Scientist: On this phage portal protein from Burkholderia, one loop glutamate stands out, because an aspartate sits right beside it and makes the spot acidic. What does the starting antibody offer there?
Target: MSAAACILYSDVPERLLVSAIRHRDGVTEADLIAFDECPFSGEITETEHGTQIAFPWPRNRTMRHAIGDWLTHHGINFAVVM
Starting VH and VL: VH: EVQLEQSGAELMKPGASVKISCKATGYVSTFQHIEWIKQRPGHSLEWIGEIIIETGYTYYNEKVKGKVTFTADASSNTAYMQLSSLTSEDSAVYYCARRVDLTYYWGQGTTLTVSS VL: DIELTQSPATLSVTPGDSVSLSCRASQSIDIKLHWYQQKSHESPRLLIKYANKLESGIPSRFSGSGSGTDFTLSINSVETEDFGVYFCQQVNEKPLTFGGGTKLDIK

This is the structural model for those sequences.
């Protein structure tokens, strides 16, 4: 199972939402959101506790640090879910 | 001062392949999203898709699947678009573009002419 | 895919006239619409971003309005350098799409 870095949609600064672009994965049909200069698109899911976004948390350390650093740079709290 | 420099005009025959380049200079961010846009003479603009130079992640407009392949060379900050099995429908100006700080920067365009 | 319909297709005016160009989206795109000007043999030039934000360096006679599905580009007192084709672009979802354009001609 792939790990994910999960955030609450409500924790995303509005300035990032202004330029965000939605898309649907052509294979999985996952509802995705792409943020400016972010290394990955995140998958949007609706939960009983609100809208969440899940980013890949890859095994490659450099790419994992890239997404972690992006989230931290923008002040977005995240949890890694296995 | 973001700048996008594209390779020069191409004259090609039907059935051939061509590769167009787009080099990003000036401001260099950690993850550069390069978009490609097609414009046939007298037509509107058509978004082809995008590549992230540093990761190689690509997204293609469904209308161009099988026609277009994006690649990139992170060490030279250059994105490439390859068009295969050329037909007259591929004759167009091709632009690359990049979004930085809520604005869009465009390359100068590369004119592709496919004639028999 | 989100379809953008621009009208009119062509608009003939005299310098000094004020004009409005329409762009209608096939579904709501909130404010995620850009306007471009394109002159012959040139790259598109960004005029308005996110429905109503004037791009740096663009004259204040250009303005944008609208949200959801109906958007307007206004040019107050058209100048000779404003003639060309105007495109709208939605940036709400991929694939990004453009309108068919409105050609602004000198009368």
């Amino acid at each position: 199972m792939s790990a994910a870095a999960c955030i609450l949609y409500s924790d995303v600064p509005e300035r990032l939402l202004v330029s965000a672009i939605r898309h649907r994965d052509g294979v999985t049909e996952a509802d995705l959101i792409a943020f400016d200069e972010c290394p990955f698109s995140g998958e949007i899911t609706e939960t009983e506790h609100g809208t969440q976004i899940a980013f890949p948390w890859p095994r490659n350390r450099t790419m994992r640090h890239a997404i972690g650093d992006w989230l931290t740079h923008h002040g977005i709290n995240f949890a890694v879910v296995m | 001062e973001v700048q996008l420099e594209q390779s020069g005009a191409e004259l090609m025959k039907p059935g051939a392949s061509v590769k167009i380049s787009c080099k990003a200079t000036g401001y260099v961010s950690t993850f550069q999203h390069i978009e490609w846009i097609k414009q046939r003479p007298g037509h509107s603009l058509e978004w082809i898709g995008e590549i992230i130079i540093e990761t190689g992640y690509t997204y293609y407009n469904e209308k161009v699947k099988g026609k277009v392949t994006f690649t990139a060379d992170a060490s030279s900050n250059t994105a490439y678009m390859q068009l295969s099995s050329l037909t007259s429908e591929d004759s167009a100006v091709y632009y690359c573009a990049r979004r930085v700080d809520l604005t869009y920067y465009w390359g100068q365009g590369t004119t592709l002419t496919v004639s028999s | 895919d989100i379809e953008l319909t621009q009208s009119p297709a062509t608009l003939s005016v005299t310098p000094g006239d004020s004009v409005s160009l329409s762009c209608r989206a096939s579904q709501s795109i909130d404010i995620k619409l850009h306007w471009y000007q394109q002159k012959s043999h040139e790259s598109p030039r960004l005029l308005i971003k996110y429905a109503n934000k004037l791009e740096s360096g663009i004259p204040s006679r250009f303005s944008g309005s609208g949200s959801g599905t109906d958007f307007t580009l206004s040019i107050n007192s058209v100048e000779t350098e404003d003639f060309g084709v105007y495109f709208c672009q939605q940036v709400n979802e991929k694939p990004l799409t453009f309108g068919g354009g409105t050609k602004l001609d000198i009368k």

Colleague: That is Glu37, beside Asp36. VH Ser29 hydrogen-bonds to Glu37, and VH Arg99 forms a salt bridge with Asp36. VL runs along the neighbouring strand, at Ile21, Arg22 and His23. Antibody residues are numbered straight along each chain. Nothing here has been tested at the bench: the structures and every effect on binding are a model's predictions.

Scientist: The first mutant carries VH Y27P and F31Y, both in CDR-H1, with VL V91T and L96V in CDR-L3. Tyr27 lightly touches Glu37, Phe31 lies against Glu37, Pro39 and Ala66, Val91 grazes Ala20 and Ile21, and Leu96 packs on Ile21. What happens?

Colleague: A predicted loss, so the starting antibody remains the working design. Tyr31 keeps all of Phe31's contacts, Thr91 now packs on Ile21, and VH Arg99 reaches Ile21 too. Pro27 and Val96 have no steady contact. Valine is smaller than leucine, which may be why position 96 falls short, but four changes came together.

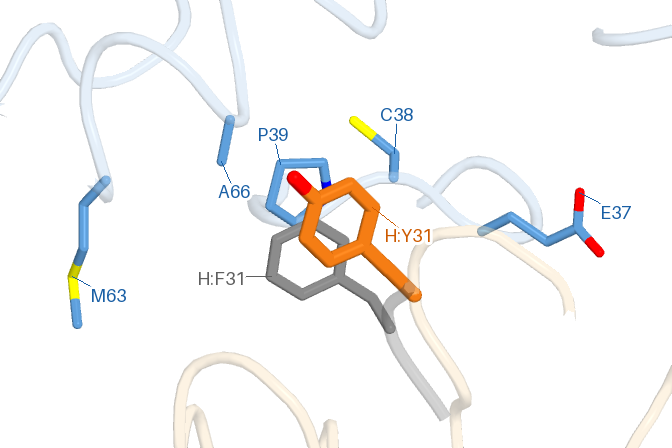
VH F31Y, with the old side chain gray, the new one orange and target residues Glu37, Cys38, Pro39, Met63 and Ala66 blue. Here and below, any dashes link polar atoms that lie close in one sampled model; the discussion ignores those that don't recur across predictions.

Scientist: Next, VH Y59F in CDR-H2 joins VL Y50L in CDR-L2 and E93D and L96H in CDR-L3. Tyr59 packs on His23, Tyr50 on Val18 and Ser19, Glu93 on Arg22, and Leu96 on Ile21.

Colleague: The modelled interface deteriorates badly, and none of these changes is kept. The model finds no placement it trusts, so the new contacts can't be read. Polar histidine may suit greasy Ile21 poorly, though any of the four could be responsible.

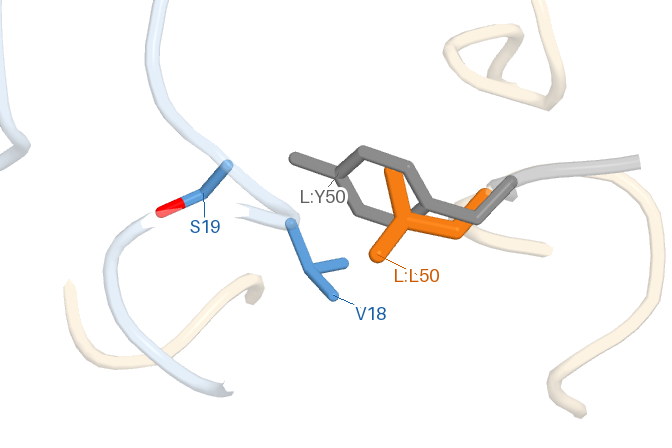
VL Y50L, beside target residues Val18 and Ser19.

Scientist: What about VH Y27V in CDR-H1 and V100A in CDR-H3, with VL K32F in CDR-L1 and K94Y in CDR-L3? Tyr27 and Val100 each touch Glu37 lightly. The Lys32 side chain hydrogen-bonds to the backbone of Leu17 and Ala20. Lys94 packs on Ile21 and His23, and its own backbone bonds to that of Arg22.

Colleague: Another large predicted loss; the working design stands. Again there is no dependable pose. Phe32 has no side-chain group that could replace the lysine's hydrogen bonds, which is a plausible cause but not an isolated one.

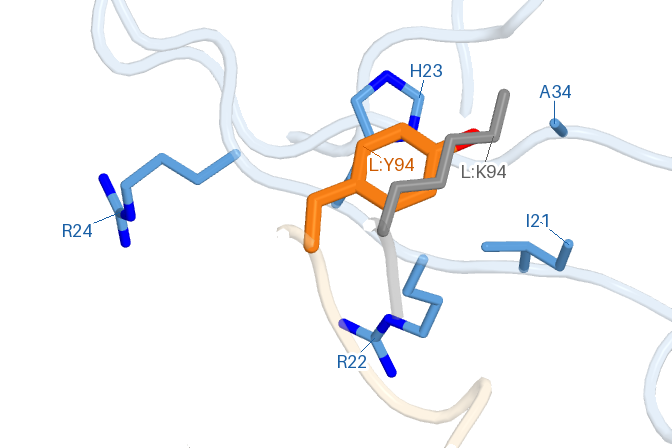
VL K94Y, near target residues Ile21, Arg22, His23, Arg24 and Ala34.

Scientist: Now a mutant with two VL changes, Y50W and K94M. Tyr50 still covers Val18 and Ser19, and Lys94 still sits on Ile21 and His23 while its backbone pairs with Arg22.

Colleague: This one brings a predicted loss and is set aside. Met94 keeps every contact of Lys94, but Trp50 packs on Ser19 alone. Elsewhere, VH Thr55 gains Pro39 while VH Arg99 loses its salt bridge with Asp36. Losing that charge pairing may explain the result.

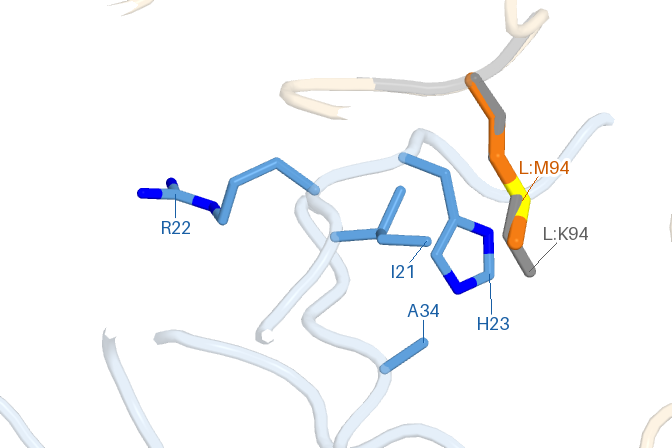
VL K94M, with target residues Ile21, Arg22, His23 and Ala34.

Scientist: Then VH V100G and VL V91L, both in third CDR loops. Val100 only grazes Glu37, and Val91 only grazes Ala20 and Ile21.

Colleague: A predicted gain: both changes carry forward into the working design. Yet Gly100 and Leu91 make the same light touches as before, so the contacts don't explain the improvement.

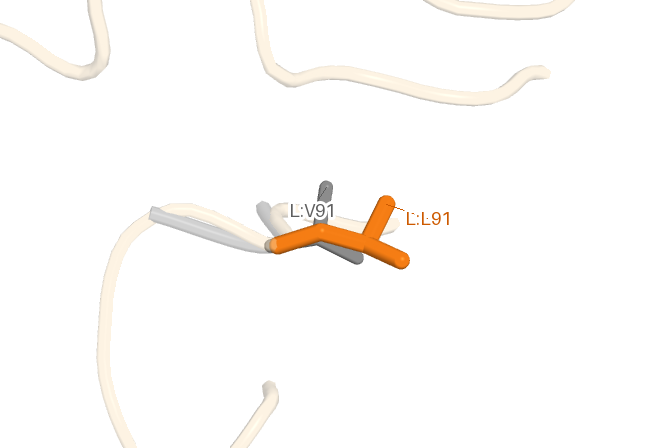
VL V91L, with no target residue close enough to be drawn.

Scientist: On that background, try VH Y57T in CDR-H2 and R99Y in CDR-H3. Tyr57 brushes His23. Arg99 now packs on Ile21 as well as pairing with Asp36.

Colleague: The modelled interface deteriorates sharply, and both changes are dropped. The antibody shifts on the target: Thr57 brushes Pro39 and Phe40 instead, and Tyr99 packs on Ser19. Tyrosine has no positive charge to offer Asp36, which probably matters, though Y57T may contribute.

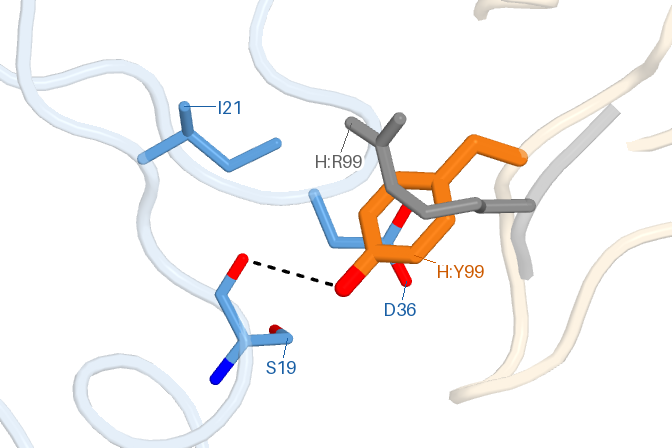
VH R99Y, near target residues Ser19, Ile21 and Asp36.

Scientist: How does VH I52P, in CDR-H2, fare alongside VL L96Y? Ile52 lightly touches Cys38 and Pro39, and Leu96 packs on Ile21.

Colleague: Predicted binding drops a long way, so the working design is unchanged. The pose can't be trusted, and no new contacts can be named. Proline stiffens a backbone and may disturb the loop, but L96Y could equally be at fault.

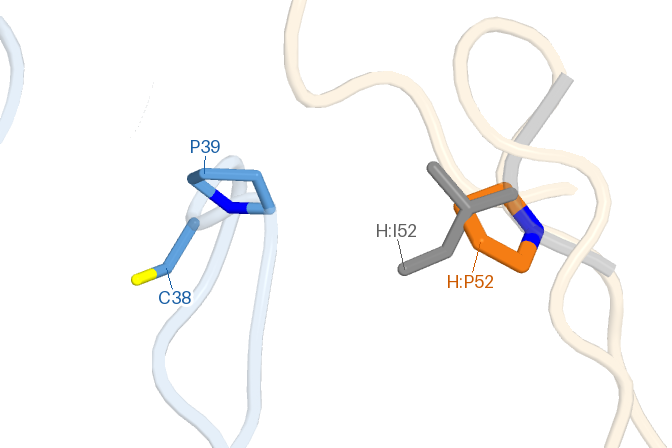
VH I52P, laid onto the earlier design's pose beside target residues Cys38 and Pro39.

Scientist: VL K32F comes up again, this time with K94H. Lys32 still bonds to the backbone of Leu17 and Ala20, and Lys94 still contacts Ile21, His23 and Arg22.

Colleague: Once more, a large predicted loss, and neither change stays. The model can't place this mutant reliably. Phenylalanine's inability to hydrogen-bond through its side chain fits both K32F results, but Lys94 is replaced each time as well.

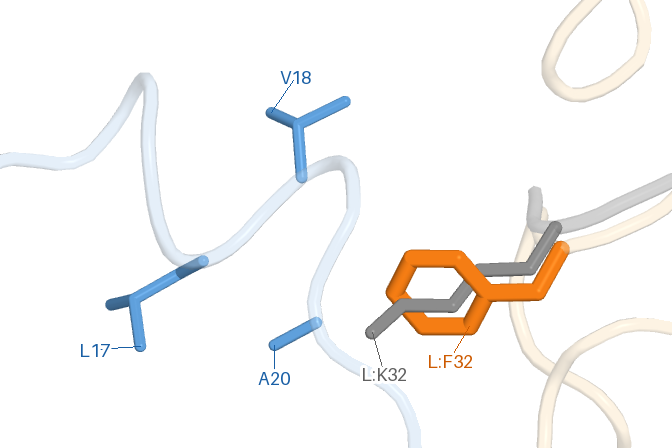
VL K32F, laid onto the earlier design's pose near target residues Leu17, Val18 and Ala20.

Scientist: Consider VH H33Y in CDR-H1 with VL N92Y in CDR-L3. The His33 side chain hydrogen-bonds to the backbone of Cys38, and Asn92 pairs backbone to backbone with Arg22.

Colleague: The modelled interface improves, and the working design takes on both tyrosines. Tyr92 keeps the backbone bond. Tyr33 only skims Ala34, Phe35 and Ser41, and VH Arg98 loses a salt bridge with Glu37. On contacts alone, the gain is unexplained.

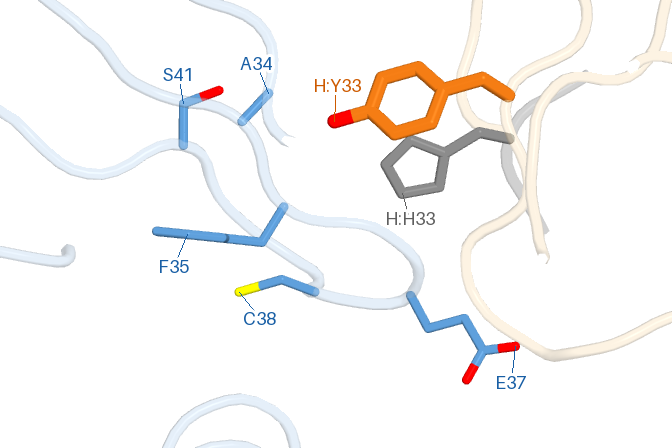
VH H33Y, near target residues Ala34, Phe35, Glu37, Cys38 and Ser41.

Scientist: Next is VH F31I with Y57L. Phe31 now lies against Glu37, Cys38, Pro39, Met63 and Ala66, and Tyr57 hydrogen-bonds to His23.

Colleague: That gives a predicted loss; Phe31 and Tyr57 stay. Ile31 holds only Glu37 and Pro39, while Leu57 packs on Phe40. VH Tyr33 does gain a hydrogen bond to the backbone of Cys38. Isoleucine lacks the broad ring of phenylalanine, which may explain the smaller footprint.

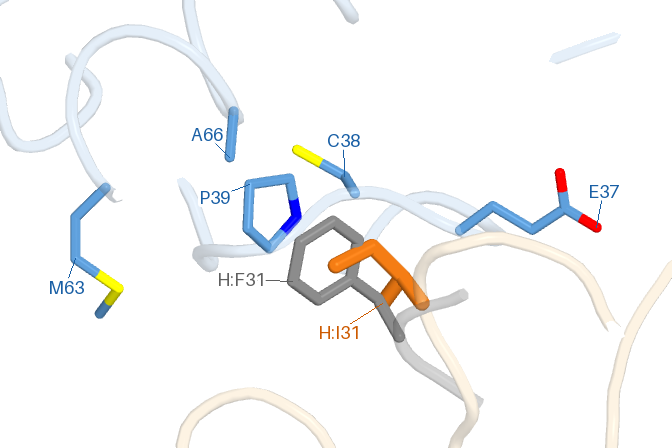
VH F31I, with target residues Glu37, Cys38, Pro39, Met63 and Ala66.

Scientist: A four-change mutant follows: VH E54G in CDR-H2, G100K and T103S in CDR-H3, and VL E93I. Glu54 and Thr103 have no steady contact, Gly100 lightly touches Asp36, and Glu93 packs on Arg22.

Colleague: A predicted gain, and all four join the working design. Lys100 packs on Glu37 and forms a salt bridge with it; Ile93 still packs on Arg22. Gly54 and Ser103 touch nothing steadily. VH Arg98 now pairs with Glu37, Tyr33 bonds to the backbone of Cys38, and Leu102 packs on Val18. Added positive charge beside Glu37 is a sensible explanation, but no single change can claim the credit.

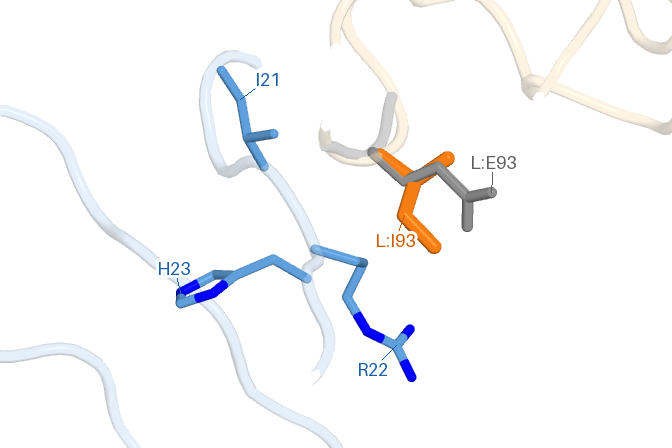
VL E93I, beside target residues Ile21, Arg22 and His23.

Scientist: Could more charge help? This mutant has VH S29R and F31L with VL K32Y and Y92Q. Ser29 packs on Glu37 and hydrogen-bonds to it, while Phe31 covers Glu37, Pro39, Met63 and Ala66. Lys32 bonds to the backbone of Leu17 and Ala20, and Tyr92 pairs with the backbone of Arg22.

Colleague: The modelled interface deteriorates heavily, and the working design keeps its residues. With no reliable pose, whether Arg29 meets Glu37 is unknown. Replacing Lys32 removes a positively charged side chain that was hydrogen-bonded to the target, one possible cause among four.

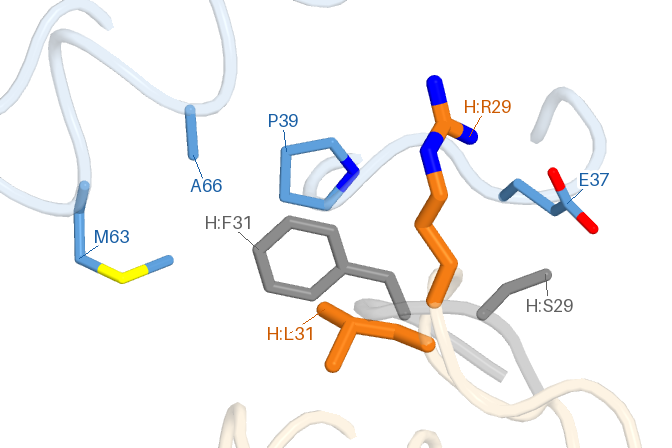
VH F31L and S29R, laid onto the earlier design's pose with target residues Glu37, Pro39, Met63 and Ala66.

Scientist: Now VH Y59T and L102D with VL Y50F and L96P. Tyr59 packs on His23, Leu102 on Val18, Tyr50 on Val18 and Ser19, and Leu96 on Ile21.

Colleague: A predicted loss, with nothing carried forward. Thr59, Phe50 and Pro96 all keep their predecessors' contacts. Asp102 merely grazes Ser19, and VH Arg99 comes away from Ile21. A charged aspartate is a poor match for greasy Val18, so L102D is a suspect, not a proven cause.

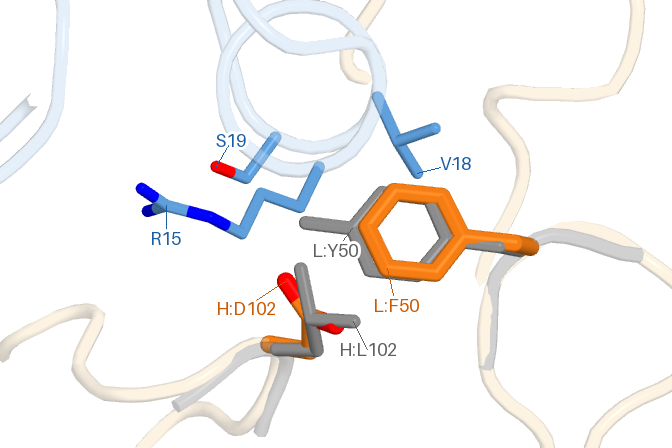
VL Y50F and VH L102D, near target residues Arg15, Val18 and Ser19.

Scientist: What do two CDR-L3 changes do, VL L91G and Y92E? Leu91 grazes Ala20 and Ile21, and Tyr92 pairs through its backbone with Arg22.

Colleague: Predicted binding weakens, so Leu91 and Tyr92 remain. Both new residues repeat the old contacts. The visible difference is in VH, where Lys100 loses its salt bridge with Glu37. That may account for the loss, though the contacts don't show why VL changes would cause it.

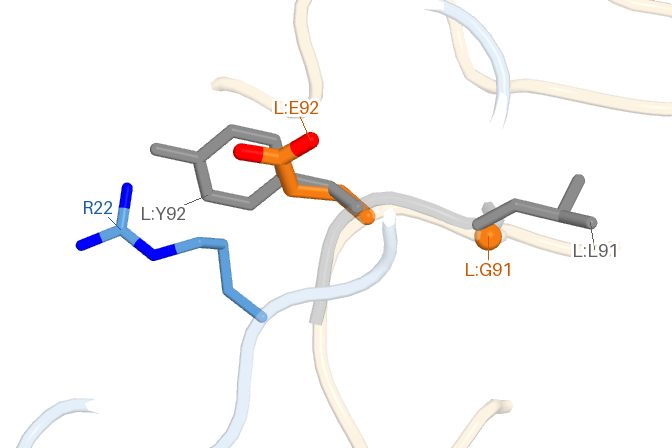
VL Y92E and L91G, with target residue Arg22.

Scientist: Arginine returns at position 29 in a VH mutant with S29R, F31V, Y59I and R99P. Ser29 bonds to Glu37, Phe31 spans Glu37, Pro39, Met63 and Ala66, Tyr59 packs on His23, and Arg99 holds Ile21 and Asp36.

Colleague: There is a predicted loss, and all four changes are left out. Arg29 does form a salt bridge with Glu37, and Ile59 keeps His23. But Val31 packs only on Pro39, and Pro99 barely meets Asp36. The new charge pair may simply not repay what Phe31 and Arg99 gave.

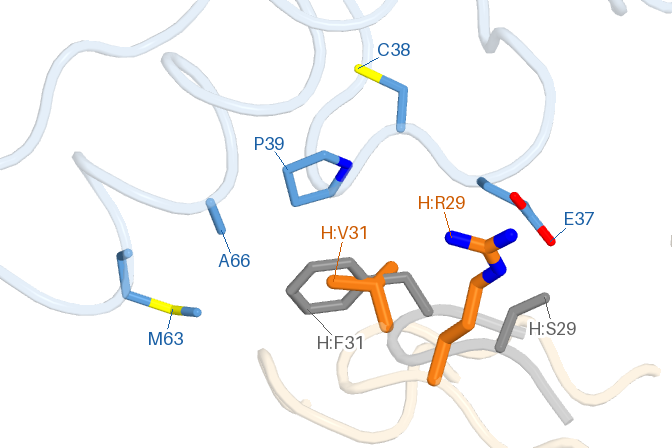
VH F31V and S29R, near target residues Glu37, Cys38, Pro39, Met63 and Ala66.

Scientist: Then VH Y27D, F31L and Y33H, plus VL Y50I. Tyr27 grazes Glu37, and Phe31 covers Glu37, Pro39, Met63 and Ala66. Tyr33 packs on Glu37 and bonds to the backbone of Cys38, and Tyr50 packs on Val18 and Ser19.

Colleague: The modelled interface deteriorates, and the working design holds. Asp27 has no steady contact, Leu31 keeps just Glu37 and Pro39, His33 only skims residues 35 to 38, and Ile50 barely reaches Val18. VH Ser29 also stops packing on Glu37. Smaller side chains at 31, 33 and 50 probably cover less of the target.

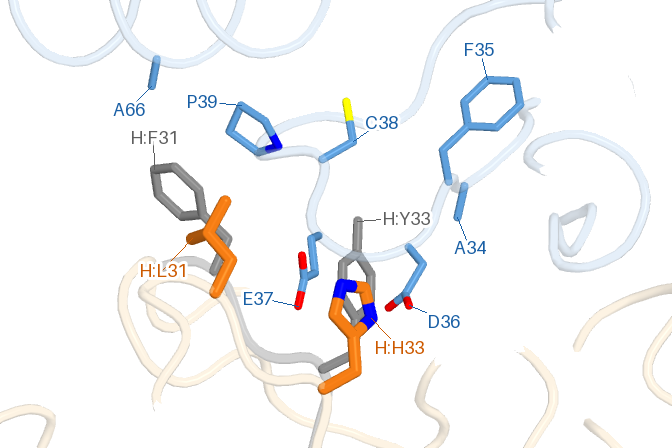
VH F31L and Y33H, with target residues Ala34, Phe35, Asp36, Glu37, Cys38, Pro39 and Ala66.

Scientist: And VH T55L, in CDR-H2, with VL Y92I? Thr55 packs on Pro39, and Tyr92 has its backbone bond to Arg22.

Colleague: A large predicted loss; both changes are rejected. Leu55 keeps Pro39 and adds Met63, and Ile92 keeps the backbone bond. However, VH Phe31 loses Glu37 and Met63, and Leu102 loses Val18. The bulkier leucine may crowd Phe31 away from Met63.

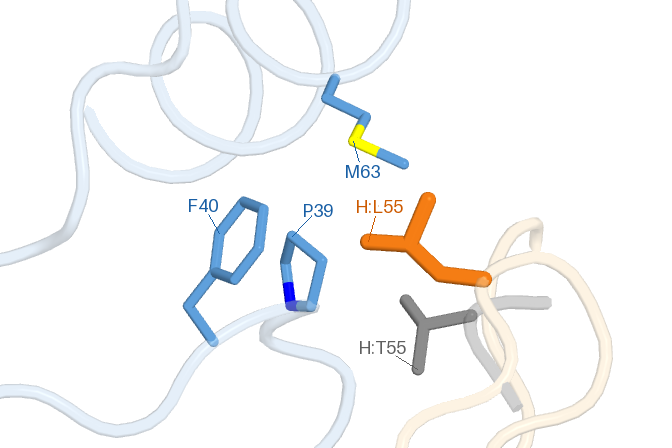
VH T55L, beside target residues Pro39, Phe40 and Met63.

Scientist: So which design comes out on top?

Colleague: The mutant that brought in Lys100 and Ile93, with a large predicted gain over the start. Altogether it carries VH H33Y, E54G, V100K and T103S, and VL V91L, N92Y and E93I.
Best design, VH and VL: VH: EVQLEQSGAELMKPGASVKISCKATGYVSTFQYIEWIKQRPGHSLEWIGEIIIGTGYTYYNEKVKGKVTFTADASSNTAYMQLSSLTSEDSAVYYCARRKDLSYYWGQGTTLTVSS VL: DIELTQSPATLSVTPGDSVSLSCRASQSIDIKLHWYQQKSHESPRLLIKYANKLESGIPSRFSGSGSGTDFTLSINSVETEDFGVYFCQQLYIKPLTFGGGTKLDIK

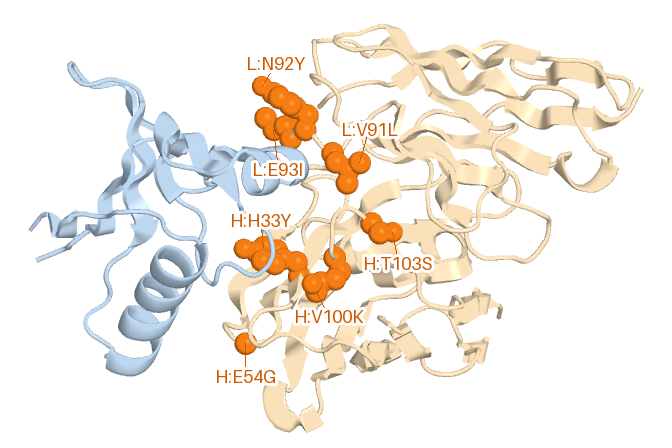
The whole final complex, with the target pale blue, the binder pale orange and the side chains that differ from the start shown as orange spheres.

Scientist: What does this target want from a binder?

Colleague: At the acidic corner, the predictions favor positive charge from CDR-H3: Arg99 for Asp36, and Arg98 and Lys100 for Glu37. Both replacements of Arg99 sit in losing mutants. Charge isn't enough by itself, since Arg29 pairs with Glu37 in a mutant that still loses.

Beside that corner, they favor a broad aromatic at VH 31. Leucine, isoleucine and valine cover less; tyrosine keeps the contacts, but its mutant loses among other changes. Tyr33 arrives with a gain, shared with N92Y.

Scientist: And on the VL side?

Colleague: Keep Lys32, whose side chain bonds to the target's backbone: every mutant replacing it loses heavily, always in company. Keep Tyr50 over Val18 and Ser19, and greasy Leu96 on Ile21, as no replacement at either appears in a gaining mutant. The same holds for Lys94, even though methionine keeps its contacts. At 92, the backbone bond to Arg22 survives several side chains, so that bond alone can't rank them.

As for what to avoid, the predictions speak against an acid at VH 102, facing Val18, extra bulk at VH 55, and proline at VH 52 or 99. Each of those warnings comes from combined changes, so each is a lead to test singly.